# Reshaping a nanobody against a THUMP-like domain

The surface we are looking at is a patch of beta strands with a short loop at one edge, largely hydrophobic but dotted with charged side chains. It belongs to a THUMP-like domain-containing protein from Tessaracoccus, and the binder covering it is a nanobody.

Here is the target, possibly one domain of the full protein: MDTVYATTFEVDEVLPYDVKVLRRWVADRGVGTLEIKKRAIDVDPAELRRKLRPKGLGAATLILARTLAGTVAIAARRVGR

And here is the starting nanobody: QVQLVESGGGLVQVGGSLRLSCVVSGSNFSKFILGWYRQAPGKRREMVADILPSGKTGYAGSVKGRFTISRDNAKKTSYLQMNNVKPEDTGVYYCRLLGFLDYWGQGTQVTVSS

This is the structural model for those sequences.
Amino acid sequence: MDTVYATTFEVDEVLPYDVKVLRRWVADRGVGTLEIKKRAIDVDPAELRRKLRPKGLGAATLILARTLAGTVAIAARRVGR
Amino acid sequence: QVQLVESGGGLVQVGGSLRLSCVVSGSNFSKFILGWYRQAPGKRREMVADILPSGKTGYAGSVKGRFTISRDNAKKTSYLQMNNVKPEDTGVYYCRLLGFLDYWGQGTQVTVSS
Repeated sequence: MDTVYATTFEVDEVLPYDVKVLRRWVADRGVGTLEIKKRAIDVDPAELRRKLRPKGLGAATLILARTLAGTVAIAARRVGR
Repeated sequence: QVQLVESGGGLVQVGGSLRLSCVVSGSNFSKFILGWYRQAPGKRREMVADILPSGKTGYAGSVKGRFTISRDNAKKTSYLQMNNVKPEDTGVYYCRLLGFLDYWGQGTQVTVSS
């Protein structure tokens, strides 16, 4: 079958993995409910979430990924349900 | 729905060149990180190259200077140009949208012969 999909994300942007950059991003968008997912990277999501201080009313997902071009945070939204 | 179709694999002689293509449909292609992976018989799948939406690239040490990843957002296509191929480049090559997708296509076989 050519139409099998579980969960699909839409990518909003790709950010460098830098706590100061990510904290600003979280604040600028008013994110309070922050889901952090990781792929092949040794980061404690709960510790990172605390450092990012999500206090707003919005929701967002950051996917942390190690790439050969550098470590990134992918700002994404779930779709396809 | 998102689909990835790899092509361009085949038999190539040592020192030769081959260009792999990956056509993507059903996505906002320009915002994704694109990657190429490979798997040789009896080995784990390994990262070969990545290209960010910004155009920044990264390569595994074993292919640096010989392979070039590129993207064409208008055609929703990722390319892997393989130059000066070696026997150890033999394997199945897979493209991927990095982020979270659990979808792996069937890949395209590259066989380097002497």

Every structure and outcome you will meet is a computer prediction, and none is a laboratory measurement. Residues are numbered sequentially along each chain, without an antibody numbering scheme. Each step alters the best design so far, which we call the reference.

## Phe100 to Tyr

Our model estimates that Phe100 to Tyr, in the binder's CDR3, boosts binding. The phenylalanine lies against the target's Phe9 and Ile63, while its backbone hydrogen-bonds to Arg39. Tyrosine keeps all of that and also reaches the target's Lys37. A ring tipped with a hydroxyl plausibly suits a hydrophobic patch with a charged rim. This variant becomes the reference.

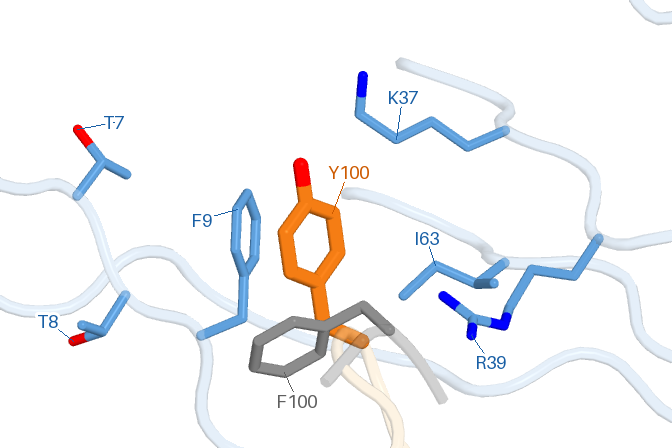
Phe100 (gray) to Tyr (orange), with target residues in blue, including Phe9, Lys37, Arg39 and Ile63. Dashes in these pictures mark polar contacts in a single prediction; the description keeps to bonds found in a majority of the models.

## Asp50 to Tyr

With Asp50 to Tyr in CDR2, predicted binding drops sharply. The aspartate nestles against the target's loop at Thr67 and Leu68 and hydrogen-bonds to the Leu68 backbone. With tyrosine, the model cannot place the binder reliably, perhaps because the ring is too large for this spot. We keep Asp50.

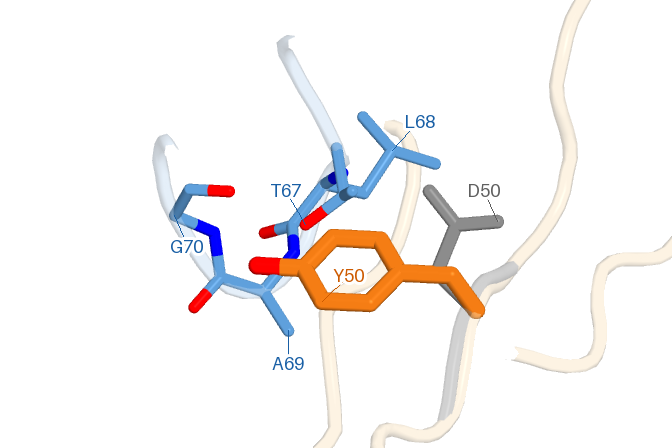
Asp50 to Tyr, laid onto the earlier pose beside target residues Thr67 to Gly70.

## Gly58 to Asn and Asp102 to Gly

Combining Gly58 to Asn in CDR2 with Asp102 to Gly in CDR3 gives a much weaker predicted binder. Asn58 presses on the target's Leu68, which glycine only grazed, and Gly102 gives up a salt bridge to the target's Arg39. The binder moves, losing contacts with the target's Ala69 and Ile74. Either substitution could be responsible, and neither is kept.

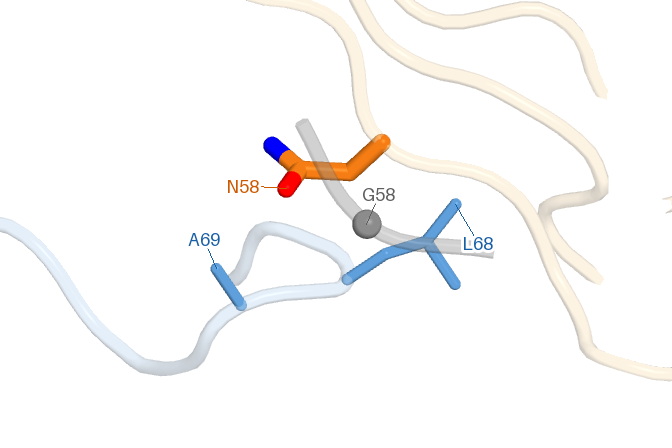
Gly58 to Asn, beside the target's Leu68 and Ala69.

## Asp102 to Asn

The binder bearing Asp102 to Asn is expected to hold the target less well than the reference. The salt bridge to the target's Arg39 becomes a neutral hydrogen bond. The binder's Leu101 gains contact with the target's Phe9, but its Leu98 leaves Arg39 and Ile74, and its Tyr100 loses the backbone bond to Arg39. Removing the charge seems to loosen the surrounding CDR3, so Asp102 stays.

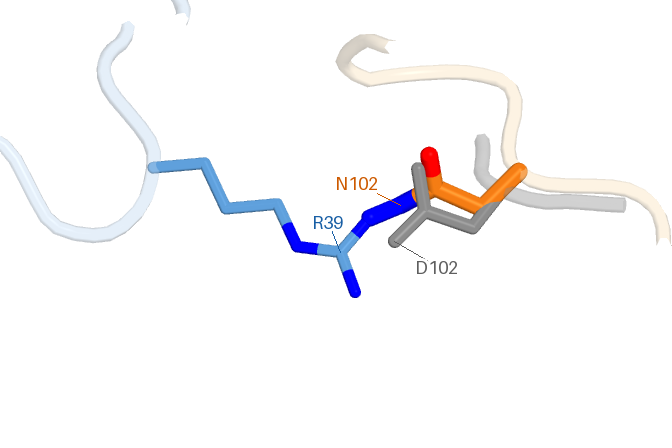
Asp102 to Asn, beside the target's Arg39.

## Asn28 to Thr

Computationally, the binder carrying Asn28 to Thr in CDR1 binds comparably to the reference. Asparagine hydrogen-bonds to the backbone of the target's Val11, whereas threonine merely brushes the target's Glu10. That bond apparently contributes little. With nothing gained, the reference stands.

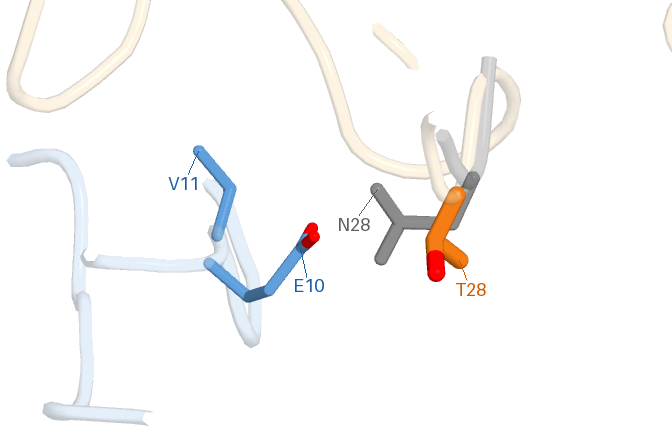
Asn28 to Thr, near the target's Glu10 and Val11.

## Ile33 to Val

We estimate that Ile33 to Val, also in CDR1, leaves binding about the same. Isoleucine spans the target's Val14, Thr67 and Ile74, while valine, one carbon smaller, reaches only Val14. A smaller hydrophobic side chain seems sufficient here, but it offers no advantage and we retain Ile33.

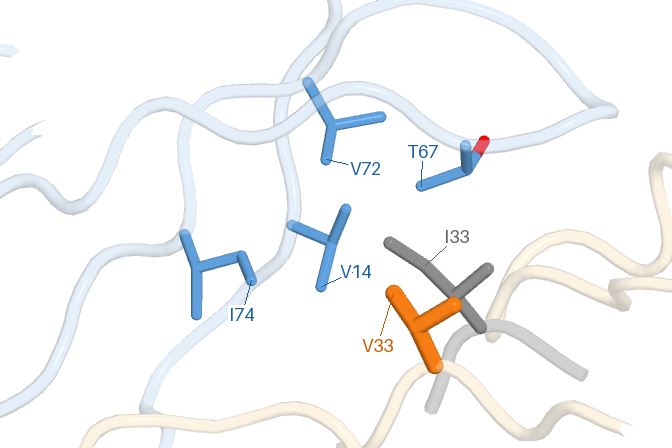
Ile33 to Val, among the target's Val14, Thr67, Val72 and Ile74.

## Asp50 to Phe

What happens with Asp50 to Phe is that predicted binding falls steeply. Phenylalanine cannot reproduce the aspartate's hydrogen bond to the target's Leu68 backbone, and no dependable binding arrangement emerges. Since tyrosine behaves alike, the likely trouble is a bulky ring replacing a small polar group. The substitution is dropped.

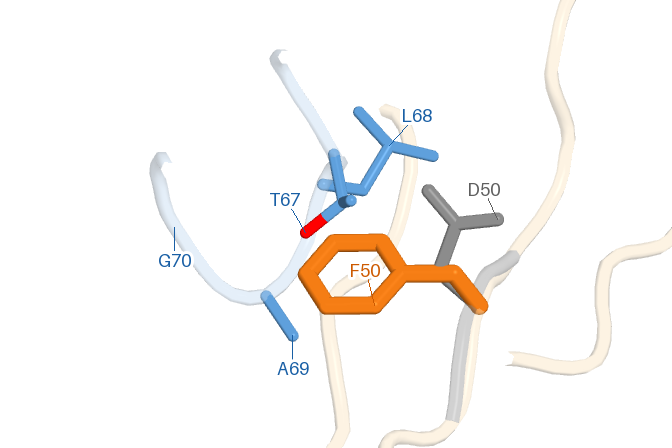
Asp50 to Phe, superimposed on the earlier pose next to target residues Thr67 to Gly70.

## Thr57 to Ser

As a variant of the reference, Thr57 to Ser in CDR2 is modelled as a roughly equal binder. Both side chains only skim the target's Ala69, so the missing methyl group probably had little to do. The reference is unchanged.

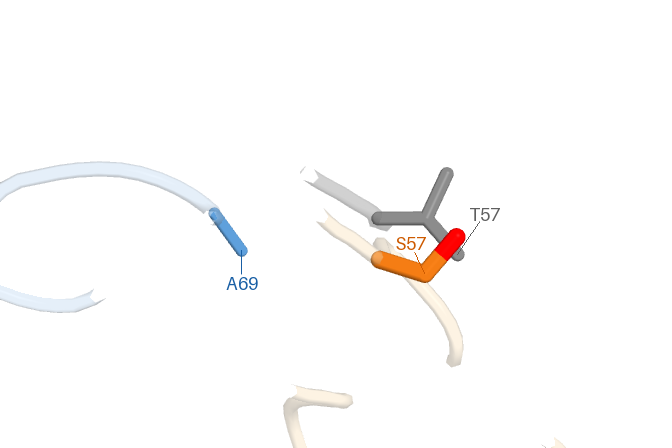
Thr57 to Ser, near the target's Ala69.

## Leu101 to Phe

The binder with Leu101 to Phe in CDR3 is predicted to stick about as well as the reference. Leucine grazes the target's Arg39, and phenylalanine grazes both Arg39 and Phe9. Extra hydrophobic surface presumably helps little when it is not buried against the target. Leu101 remains.

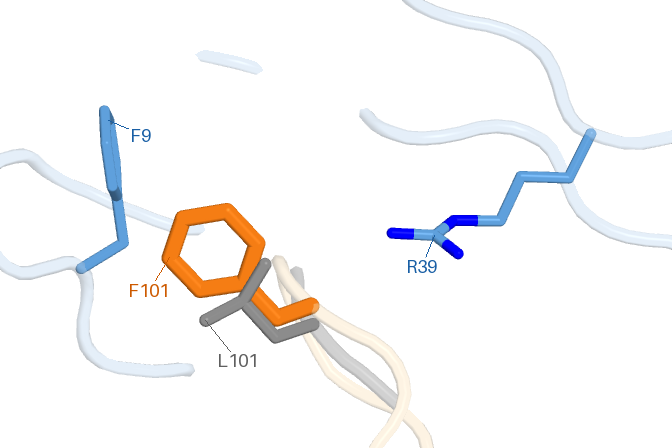
Leu101 to Phe, near the target's Phe9 and Arg39.

## Lys31 to Ala and Gly58 to Ile

In the calculations, Lys31 to Ala in CDR1 with Gly58 to Ile in CDR2 compares very unfavorably with the reference. Lysine lies along the target's Val11 and Asp12, and glycine sits at the fringe of Leu68 and Ala69. The variant has no trustworthy placement. Trimming the lysine could remove support, or isoleucine could crowd the target's loop, but we cannot separate the two. Both are set aside.

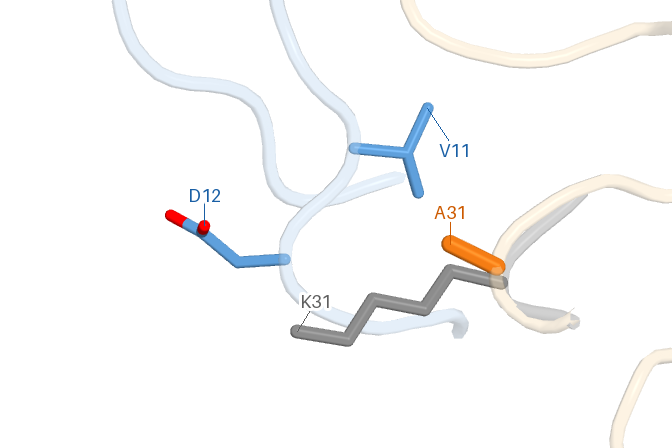
Lys31 to Ala, overlaid on the earlier pose by the target's Val11 and Asp12.

## Ile33 to Val and Asp50 to Asn

Our model estimates that Ile33 to Val with Asp50 to Asn diminishes binding. Valine again reaches only the target's Val14, while asparagine preserves the aspartate's contacts, hydrogen bond included. Elsewhere, the binder's Leu98 trades the target's Arg39 and Ile74 for Thr67, and its Tyr100 leaves Lys37. Valine alone made little difference, so suspicion falls on the lost charge at position 50, or on the combination. We keep neither.

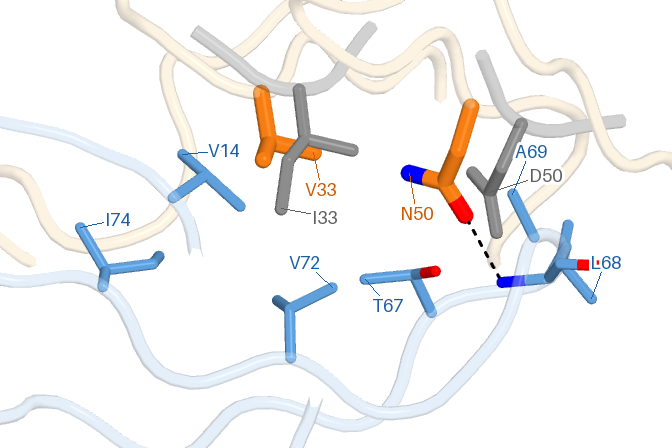
Ile33 to Val and Asp50 to Asn, with the target's Val14, Thr67, Leu68 and Ile74.

## Asp102 to Trp

With Asp102 to Trp, predicted binding goes down. The large neutral ring hardly meets the target's Arg39, so the salt bridge is gone. The binder's Leu98 and the backbone of its Tyr100 also let go of that arginine, as they did with Asn102. Bulk appears to be a poor replacement for the charge, and the reference stands.

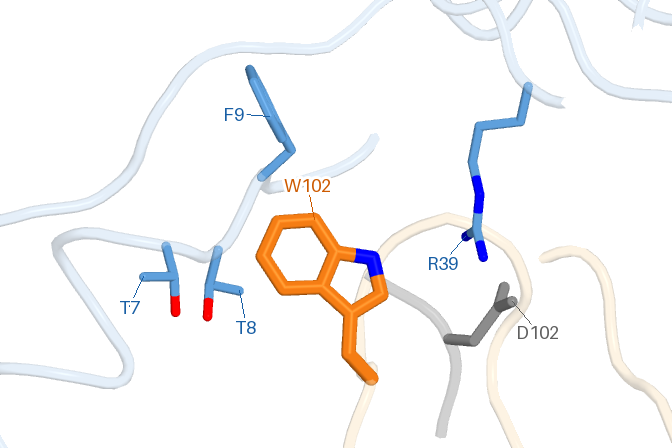
Asp102 to Trp, near the target's Phe9 and Arg39.

## Tyr100 to Trp and Asp102 to Gln

Pairing Tyr100 to Trp with Asp102 to Gln yields a binder predicted to be about as effective as the reference. Tryptophan keeps the contacts with the target's Phe9, Lys37 and Ile63 and the backbone bond to Arg39. Glutamine forms no salt bridge. The binder's Phe32 leaves the target's Val11, and its Arg96 is no longer close to the like-charged Arg39. Gains and losses may cancel, but the salt bridge is evidently dispensable in this setting. The pair is not carried forward.

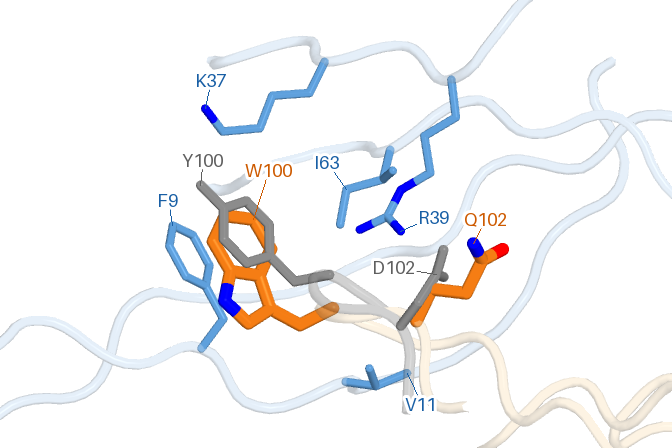
Tyr100 to Trp and Asp102 to Gln, with the target's Phe9, Lys37, Arg39 and Ile63.

## Asp50 to Ser and Asp102 to Trp

The binder bearing Asp50 to Ser and Asp102 to Trp is expected to stick far worse than the reference. Serine still hydrogen-bonds to the target's Leu68 backbone but loses Thr67. Tryptophan now lies on the target's Val4, the binder shifts, and CDR3 loses its hold on Arg39 and Ile74. Trp102 alone cost less, which suggests that serine adds to the damage. Both aspartates stay.

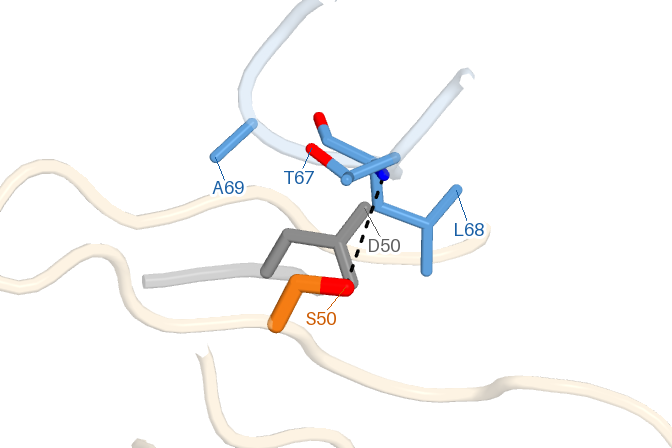
Asp50 to Ser, beside the target's Thr67, Leu68 and Ala69.

## Asp102 to Glu

Computationally, the binder carrying Asp102 to Glu compares favorably with the reference. Surprisingly, glutamate only brushes the target's Arg39 in this structure, where aspartate made a salt bridge. However, the binder's Tyr100 gains a hydrogen bond to the target's Lys37, and its Arg96 no longer sits near Arg39, although its Phe32 loses the target's Val11. The longer acid may let CDR3 settle better while keeping a negative charge near the arginine. This is our new reference.

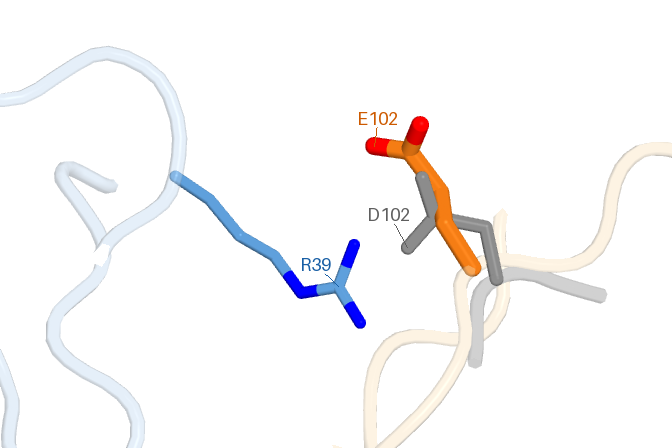
Asp102 to Glu, beside the target's Arg39.

## Ile33 to Val and Leu52 to Asp

We estimate that Ile33 to Val with Leu52 to Asp, in CDR2, greatly diminishes binding. Leucine covers the target's Ala69 and Val72, but aspartate finds no lasting partner, and Val33 again keeps only Val14. The binder slips, pulling its Lys56 off the target's Ala69 and its Leu98 off Ile74. Since valine was tolerated earlier, the likelier cause is a charge facing a hydrophobic patch. Neither is kept.

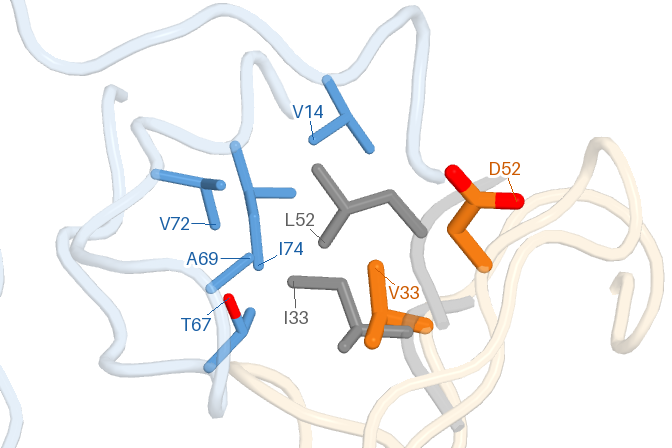
Ile33 to Val and Leu52 to Asp, with the target's Val14, Ala69, Val72 and Ile74.

## Phe32 to Met and Thr57 to His

With Phe32 to Met in CDR1 and Thr57 to His in CDR2, predicted binding goes up. Position 32 has no consistent contact with the target before or after, and histidine, like threonine, only skims the target's Ala69. The contacts do not explain the gain, and we cannot credit either substitution alone. Both enter the reference.

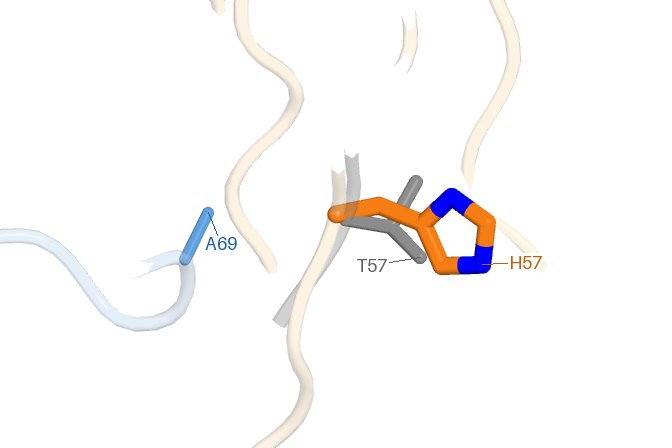
Thr57 to His, near the target's Ala69.

## Leu52 to Tyr

As a variant of the reference, Leu52 to Tyr is a weaker predicted binder. Tyrosine retains the target's Ala69 and Val72, leans on Thr67, and adds hydrogen bonds to Thr67 and the Gly70 backbone. Yet the binder's Ile33 loses Thr67, and its Tyr100 loses the hydrogen bond to the target's Lys37. The larger ring may win local contacts at the expense of the wider fit. We keep Leu52.

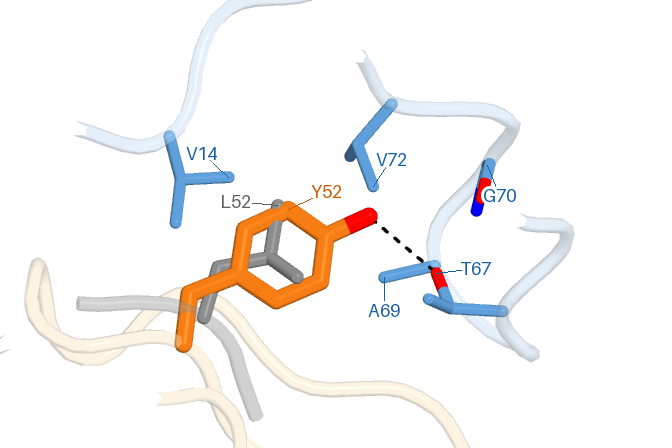
Leu52 to Tyr, among the target's Val14, Thr67, Ala69, Gly70 and Val72.

## Met32, His57, Tyr100 and Glu102 together

The best design overall carries Phe32 to Met, Thr57 to His, Phe100 to Tyr and Asp102 to Glu: QVQLVESGGGLVQVGGSLRLSCVVSGSNFSKMILGWYRQAPGKRREMVADILPSGKHGYAGSVKGRFTISRDNAKKTSYLQMNNVKPEDTGVYYCRLLGYLEYWGQGTQVTVSS

It is predicted to bind far better than the starting nanobody, with a confidently modelled interface in which Glu102 does form a salt bridge to the target's Arg39.

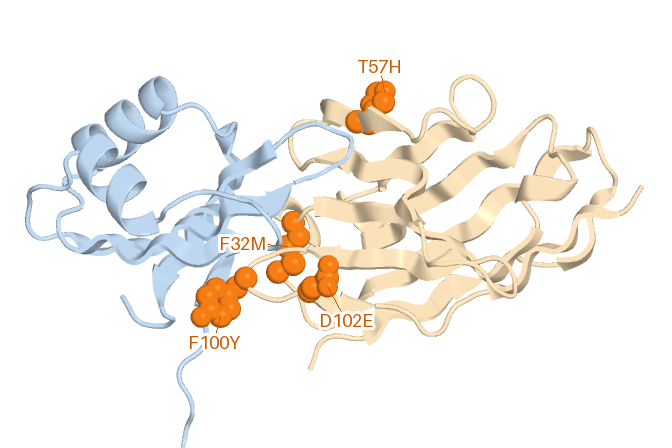
The final complex, with the target in pale blue, the binder in pale orange and the changed side chains as orange spheres.

So what does this target want? On its strands, the predictions favor an aromatic at binder position 100, lying over the target's Phe9 and Ile63, with tyrosine also able to hydrogen-bond to Lys37. Facing the target's Arg39, they favor an acid at position 102, preferably glutamate. Asparagine and tryptophan fare worse there, though glutamine is tolerated alongside Trp100. The binder's Leu98 and Pro53, never varied, and isoleucine or valine at 33 supply further hydrophobic contact, while its Lys31 lies along the target's Val11 and Asp12.

At the target's loop, the predictions favor a small acid, Asp50, bonded to the Leu68 backbone, and a compact hydrophobic residue, Leu52, over Ala69 and Val72. The binder's Lys56 and framework Met47 complete that contact. They argue against aromatic rings at 50 or 52 and, less directly, against a neutral residue at 50, an acid at 52, or enlarging Gly58, which was only tried in pairs. Positions 28, 57 and 101 accept the changes tried, and Met32 with His57 is favored as a pair, for reasons the contacts leave open.